A tryptophan, with its broad indole ring, is the most distinctive residue at this site on an HTH gntR-type domain-containing protein. It sits in a helix, and the rest of the site combines hydrophobic and polar helical residues with a neighbouring loop. The binder is a helical minibinder of 63 residues.

Target sequence: MLVSPVRHSPLGEQLLDQLRALIVRGELAAGTHLVEGWVAENFGVSRGPVRDALRQLELEGLVETRRRGVFVRGLTDTDLVELYSLRGALEGLAIRTVRANRSTVDWSVVDDVLARMREHAEQGDPARFAAADLDFHSAFFELAGNRRLAATWAMHRPIFAAMLDVTNTRDRDLRPIADDHAELAGTVKDGTERDALAQLTEHLDGSRDRMRASLAELAERPAS

Starting binder sequence: MTKEELEKRVAELFKELKATGKPAAERLTPAIYMNAMSAASGEEDQRKVAEHWIRELEEALAS

The two are predicted to dock like this:
Amino acid sequence: MLVSPVRHSPLGEQLLDQLRALIVRGELAAGTHLVEGWVAENFGVSRGPVRDALRQLELEGLVETRRRGVFVRGLTDTDLVELYSLRGALEGLAIRTVRANRSTVDWSVVDDVLARMREHAEQGDPARFAAADLDFHSAFFELAGNRRLAATWAMHRPIFAAMLDVTNTRDRDLRPIADDHAELAGTVKDGTERDALAQLTEHLDGSRDRMRASLAELAERPAS
Amino acid sequence: MTKEELEKRVAELFKELKATGKPAAERLTPAIYMNAMSAASGEEDQRKVAEHWIRELEEALAS
Repeated sequence: MLVSPVRHSPLGEQLLDQLRALIVRGELAAGTHLVEGWVAENFGVSRGPVRDALRQLELEGLVETRRRGVFVRGLTDTDLVELYSLRGALEGLAIRTVRANRSTVDWSVVDDVLARMREHAEQGDPARFAAADLDFHSAFFELAGNRRLAATWAMHRPIFAAMLDVTNTRDRDLRPIADDHAELAGTVKDGTERDALAQLTEHLDGSRDRMRASLAELAERPAS
Repeated sequence: MTKEELEKRVAELFKELKATGKPAAERLTPAIYMNAMSAASGEEDQRKVAEHWIRELEEALAS
């Protein structure tokens, strides 16, 4: 039996991740027709994995099916508002839960991520910084211990990763961003719930605004 | 050129340039290919973008 030449599921996941990144970065323009044959040929894979990737991207709202096939939808301003609102609600619940049990929480989980963020900021490594940024926010879901909350976060984690990669790769200096995360963590640990949630909102609003600016810059590029 | 002619020409030029192994071929990312193919099959304004790509690819092959 000749099994699919996808070489194993990691390659299919790599295709999905690459397409998601290209769409979120605006490198695949909104309105672009993603013909399965063209995608398969250019990525060197069979059409099955391509169809599966396109189906997943449609579930994520990054592509849409029209009469003539699948087309890039990209991220609109409305999508940004919705996604960051969802982040706020989910992360807010995670933070409230962690705070309710803060005397038993293993804070080294957060401290270790902050140390990695600082290291990557000092090295000027935006890709690793973006991964650590996502790990920082994810840590509160791990520590909260609410399995359904964690599962909901996991469903959206790939698109949040792609968005953070866009914003952090375009920042000139990552050190102030690392400082902001350390400050937020300190407020979650030692401040009031009100202050922690307010600071989270301000943090997410800043991230949304940077993402919005990045997408606006990409829209100014020719469709080359 | 018709949509079909533009699509065929873009696909041919990408395949030819990739086969040469020229340094210019390293610039042919999947995103560029898919954007160019989509432009070729689009409305008139998009077809001008595809014609631009065709000229760029032809110049790269000739150089």

Every structure and every change in binding described here is computed, and none is confirmed by measurement. All edits are to the binder, and each is made on the working design, the best so far, which at first is the starting sequence.

Would Tyr33→Met, in helix 3, make the binder better?

Prediction: Probably not; it looks worse. Neither the starting design nor this one can be placed reliably on the target, so there are no contacts to explain the result. Tyr33 stays.

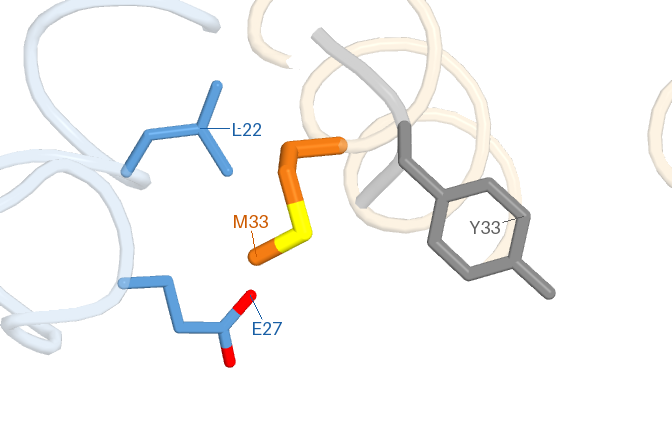
Tyr33→Met near target Leu22 and Glu27, with the old binder laid onto the new pose, the old side chain gray, the new one orange and target residues blue. These views use one predicted model apiece and draw its polar contacts as dashes; the description keeps to bonds found in a majority of the models.

Categorise Met37→Trp, in helix 3: affinity-enhancing, affinity-reducing or affinity-neutral?

Prediction: Affinity-reducing, as modelled. A flexible chain becomes a large, rigid ring, but with both poses uncertain, crowding is only a guess. Met37 is kept.

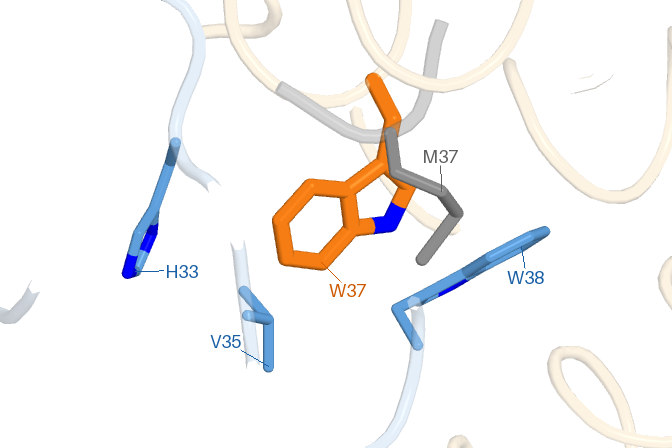
Met37→Trp with target His33, Val35 and Trp38.

Would Ala31→Trp, also in helix 3, give a stronger or a weaker candidate for binding?

Prediction: Weaker, it seems. Tryptophan needs much more room than alanine's methyl group, though no dependable pose shows whether that room exists. The edit is dropped.

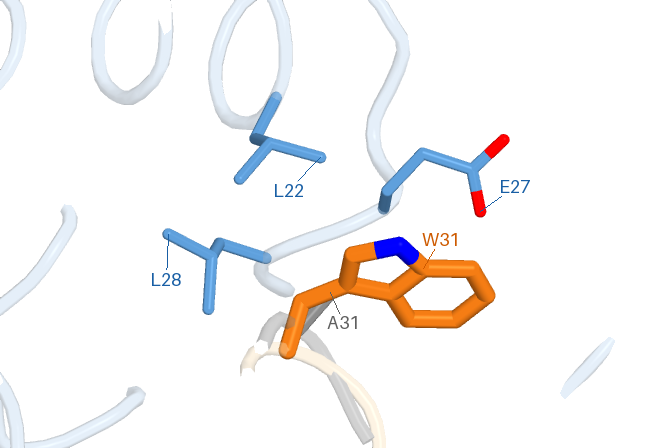
Ala31→Trp with target Leu22, Glu27 and Leu28.

How would you characterise the impact of Ala31→Lys on the bound state?

Prediction: The modelled bound state is destabilised. Lysine adds length and a positive charge, and the binder's placement remains too uncertain to assign it a partner. Alanine remains.

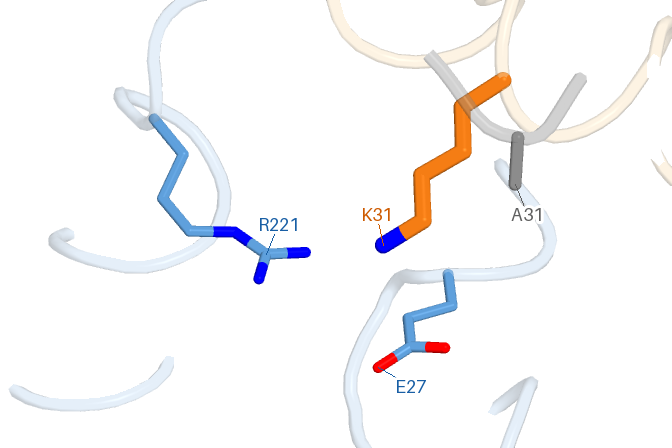
Ala31→Lys with target Glu27 and Arg221, the old binder laid onto the new pose.

What binding outcome do you expect from Ala31→His together with Asn35→Leu, both in helix 3?

Prediction: Likely impaired relative to the working design. One edit adds a polar ring and the other removes an amide capable of hydrogen bonding. Their effects cannot be separated, no reliable pose emerges, and neither is kept.

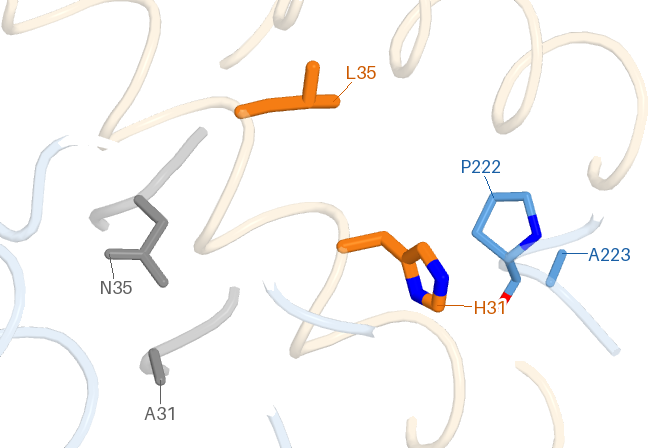
Ala31→His and Asn35→Leu with target Pro222 and Ala223, the old binder laid onto the new pose.

True or false: the Ala31→Ile design binds less tightly than the working design?

Prediction: True; it is expected to bind less tightly. Again there are no trustworthy contacts. Since aromatic, charged and aliphatic replacements all lose to alanine, a reasonable inference is that position 31 prefers a small side chain. The starting design stands.

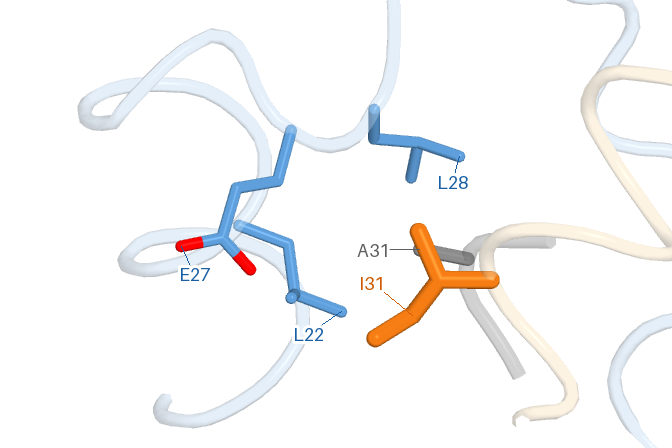
Ala31→Ile with target Leu22, Glu27 and Leu28.

Would Tyr33→Leu in helix 3, combined with Val49→Arg in helix 4, make the binder better?

Prediction: Probably not; it looks worse. The pair removes an aromatic ring and replaces a compact hydrophobic residue with a long, charged one. The pose is unresolved and neither edit can be singled out, so the cause stays open. Both are dropped.

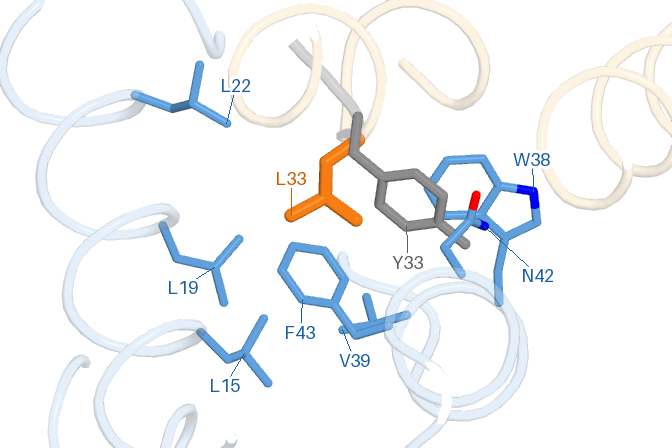
Tyr33→Leu with target residues including Trp38, Val39, Asn42 and Phe43, the old binder laid onto the new pose.

Is Met34→Ile, in helix 3, affinity-enhancing, affinity-reducing or affinity-neutral?

Prediction: Affinity-enhancing, by computation. The binder, previously without a reliable placement, now settles with Ile34 against target Leu28 and Val39. Isoleucine is branched and less flexible than methionine, and plausibly fits this hydrophobic patch more snugly. This becomes the working design.

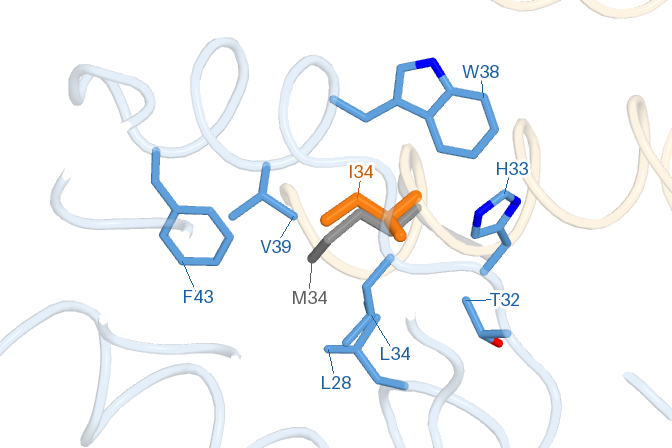
Met34→Ile with target residues including Leu28, Leu34, Trp38, Val39 and Phe43.

Would Tyr33→Leu, this time alone, give a stronger or a weaker candidate?

Prediction: Neither; it seems about equivalent. Tyr33 rests against target Trp38 and Asn42, whereas leucine only grazes Asn42. Elsewhere, binder Glu7 gains a hydrogen bond to target Trp38, and binder Ala11 and Ile34 gain packing against target Glu41 and Phe43, respectively. Binder Ala31 loses its packing against target Glu27, as does binder Asn35 against target Leu28. The gains and losses may cancel. The working design keeps tyrosine.

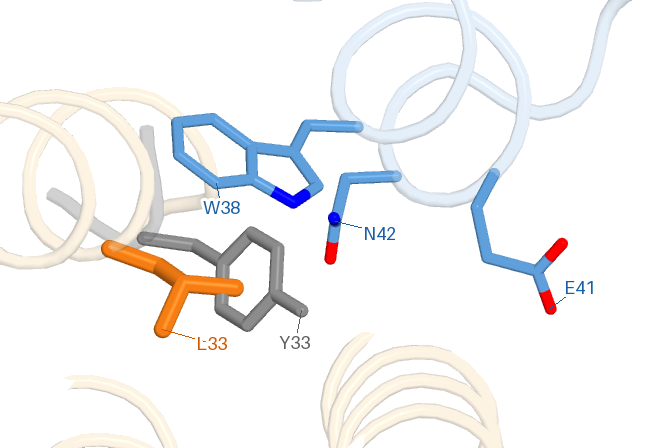
Tyr33→Leu with target Trp38, Glu41 and Asn42.

What does Tyr33→His do to the bound state?

Prediction: The computed bound state is greatly destabilised. Where tyrosine meets target Trp38 and Asn42, histidine leaves the binder with no dependable pose. Leucine is tolerated in this same background, so histidine's polarity may matter more than its smaller size. The edit is dropped.

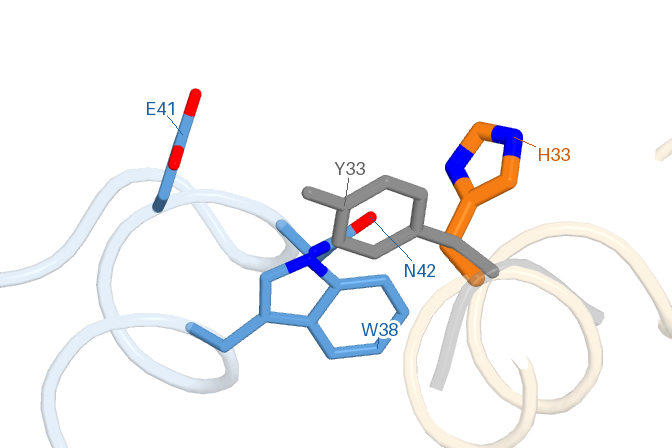
Tyr33→His with target Trp38, Glu41 and Asn42.

What is the expected binding outcome of Tyr33→Phe combined with Ser41→Tyr, in a binder loop?

Prediction: Likely impaired. In the working design, Tyr33 lies against target Trp38 and Asn42, and Ser41 just brushes that tryptophan; after the edits, the placement is uncertain. The lost hydroxyl at position 33, the added bulk at position 41, or both could be responsible. Neither edit is kept.

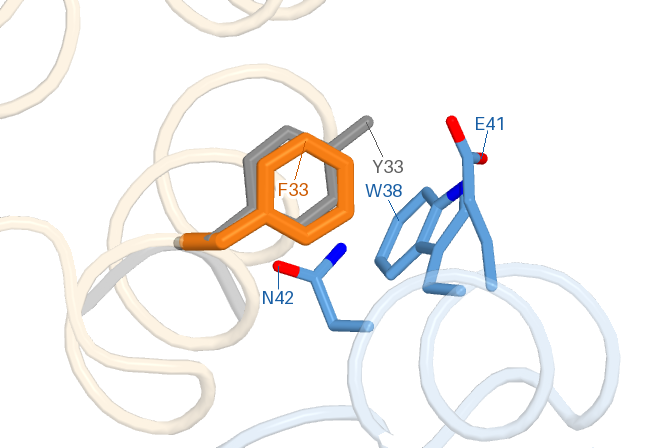
Tyr33→Phe with target Trp38, Glu41 and Asn42.

True or false: the Ile34→Tyr design binds less tightly than the working design?

Prediction: True; its modelled binding is weaker. Isoleucine's packing against target Leu28 and Val39 gives way to an unresolved pose. Both methionine and tyrosine reach farther than isoleucine and fare worse, which suggests that the patch suits a compact hydrophobic side chain. Ile34 stays.

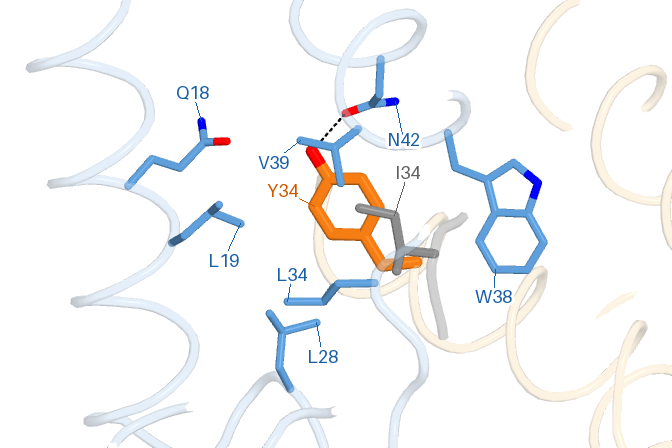
Ile34→Tyr with target residues including Leu28, Leu34, Trp38 and Val39.

Would Asp45→Glu, in helix 4, make the binder better?

Prediction: Probably, yes, and by a large margin. Neither residue keeps a steady contact with the target, so direct contacts do not explain it. Glutamate generally favors helices more than aspartate does and may steady the fold. Elsewhere, binder Glu7 gains a hydrogen bond to target Trp38 while nearing the like charge of target Glu41, which binder Ala11 now touches. Binder Ala31 and Tyr33 lose their packing against target Glu27 and Trp38, respectively. Glu45 joins Ile34 in the working design.

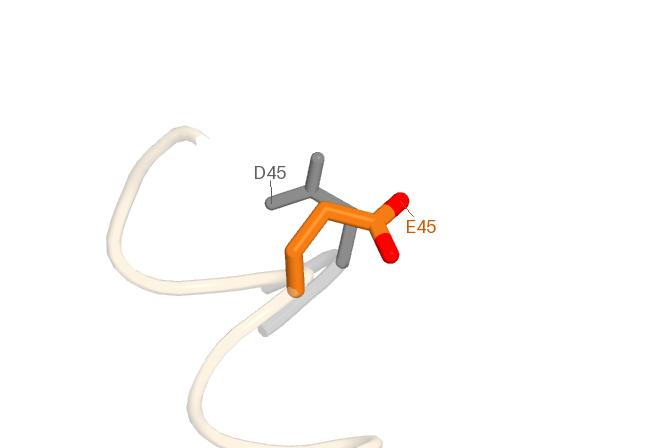
Asp45→Glu, the old binder laid onto the new pose, with no target residue close enough to be drawn.

Categorise Lys8→His, in helix 1, together with Tyr33→Ser: affinity-enhancing, affinity-reducing or affinity-neutral?

Prediction: Strongly affinity-reducing, as modelled. Beforehand, Lys8 only skims target Glu41 and Tyr33 rests on target Asn42; afterwards, the binder cannot be placed with confidence. A small polar residue at position 33 recalls the histidine result there, but the edit at position 8 may contribute too. Both are dropped.

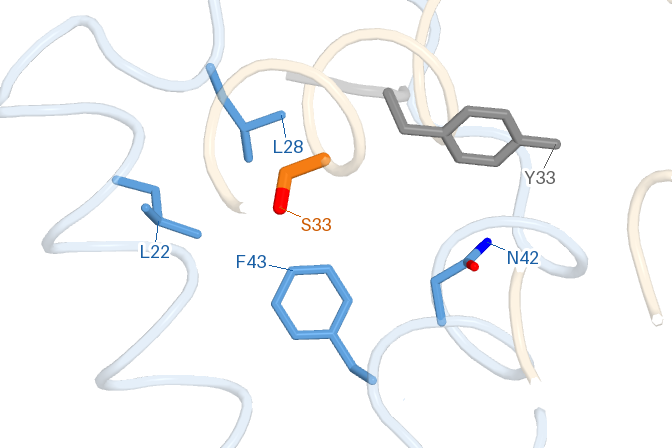
Tyr33→Ser with target Leu22, Leu28, Asn42 and Phe43, the variant laid onto the earlier design's pose.

Would Phe14→Leu in helix 1, with Ile32→Ser in helix 3, give a stronger or a weaker candidate?

Prediction: Stronger, it seems. Phe14 packs against target Asn42, which leucine scarcely reaches, and position 32 has no steady target contact before or after. Binder Glu7 is no longer close to target Glu41, so reduced repulsion may help, although neither edit can take the credit alone. Both enter the working design.

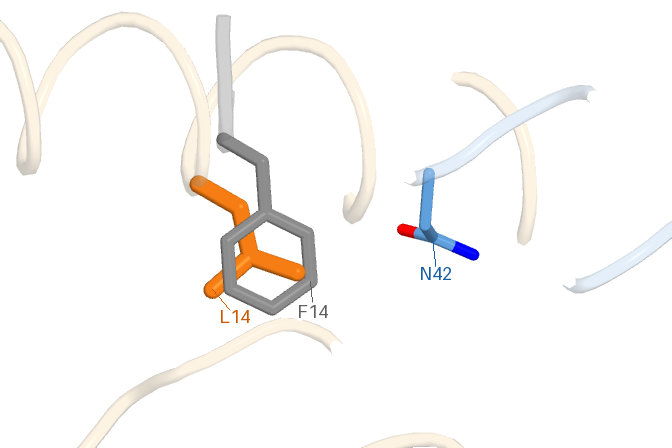
Phe14→Leu with target Asn42.

How would you characterise the impact of Gln46→Met, in helix 4, on the bound state?

Prediction: The modelled bound state is destabilised. Both side chains lie against target Trp38, so the contacts do not account for the difference. Glutamine's polar amide may suit these surroundings better than methionine's thioether. Gln46 stays.

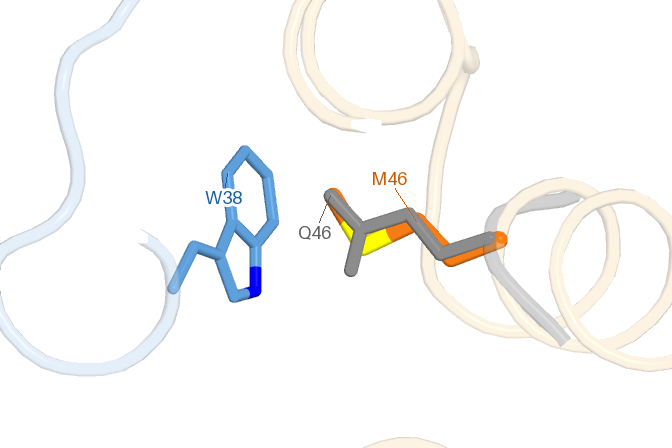
Gln46→Met with target Trp38.

What binding outcome do you expect from Ala11→Glu, in helix 1?

Prediction: Likely much impaired relative to the working design. Alanine tucks against target Glu41 and Asn42. Glutamate still touches Glu41 but sets a negative charge beside it and loses the Asn42 contact, while binder Glu7 also draws near that target glutamate. Repulsion among these acidic groups, perhaps with added crowding, is a plausible cause. Ala11 is kept.

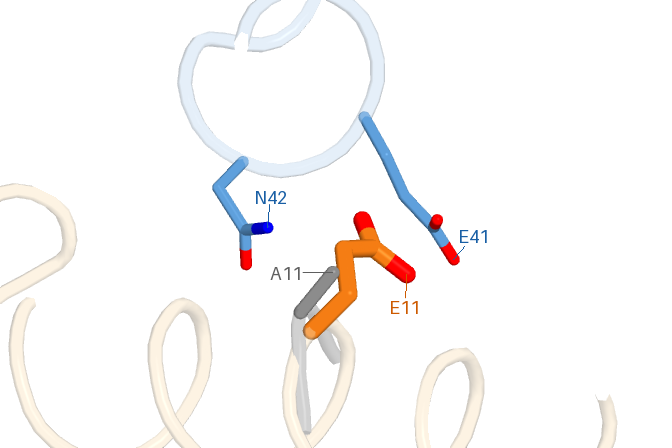
Ala11→Glu with target Glu41 and Asn42.

The best design overall carries Phe14→Leu, Ile32→Ser, Met34→Ile and Asp45→Glu. It ranks far above the starting design, and its interface is predicted with confidence.

Final binder sequence: MTKEELEKRVAELLKELKATGKPAAERLTPASYINAMSAASGEEEQRKVAEHWIRELEEALAS

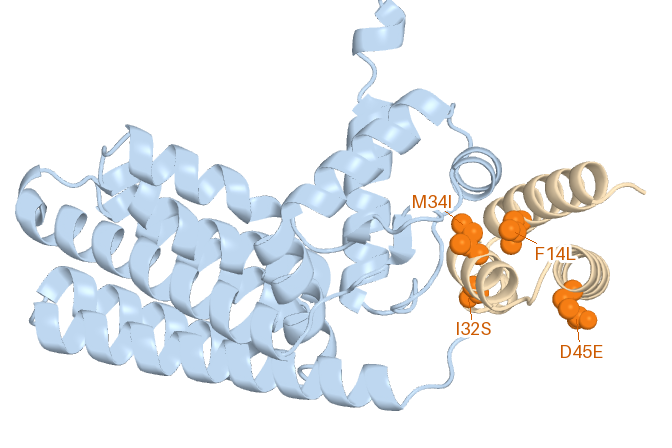
The whole final complex, with the target pale blue, the binder pale orange and the side chains that differ from the start as orange spheres.

The predictions favor a binder whose helix 3 carries most of the interface. At its centre, position 34 does best with a compact, branched hydrophobic side chain: isoleucine there meets target Leu28, Trp38 and Val39. Position 31 favors a small alanine, which sits against target Leu22 and Leu28. Position 33, beside target Asn42, accepts tyrosine or leucine, though hydrophobicity alone seems insufficient, since methionine does worse in the starting background. Binder Pro30 adds packing against target Asn42 and Phe43.

Three binder helices meet target Trp38, through a hydrogen bond from Glu7 and packing from Met37 and Gln46, the last two each preferred to the one replacement tried. Polar side chains engage the target's loop. Binder Asn35 hydrogen bonds to target Thr32 and to the backbone of target Glu27 and Ala29, while binder Ser38 lies against target Thr32 and His33 and hydrogen bonds to the latter's backbone. These bonds come from the modelled structure, and no single edit tests them. Away from the closest contacts, the predictions favor glutamate at position 45, and Leu14 with Ser32 as a pair.

They disfavor larger side chains at binder position 31, methionine or tyrosine at 34, histidine and possibly other small polar residues at 33, tryptophan at 37, methionine at 46, and glutamate at 11, where a small, neutral alanine better suits the neighbouring target Glu41.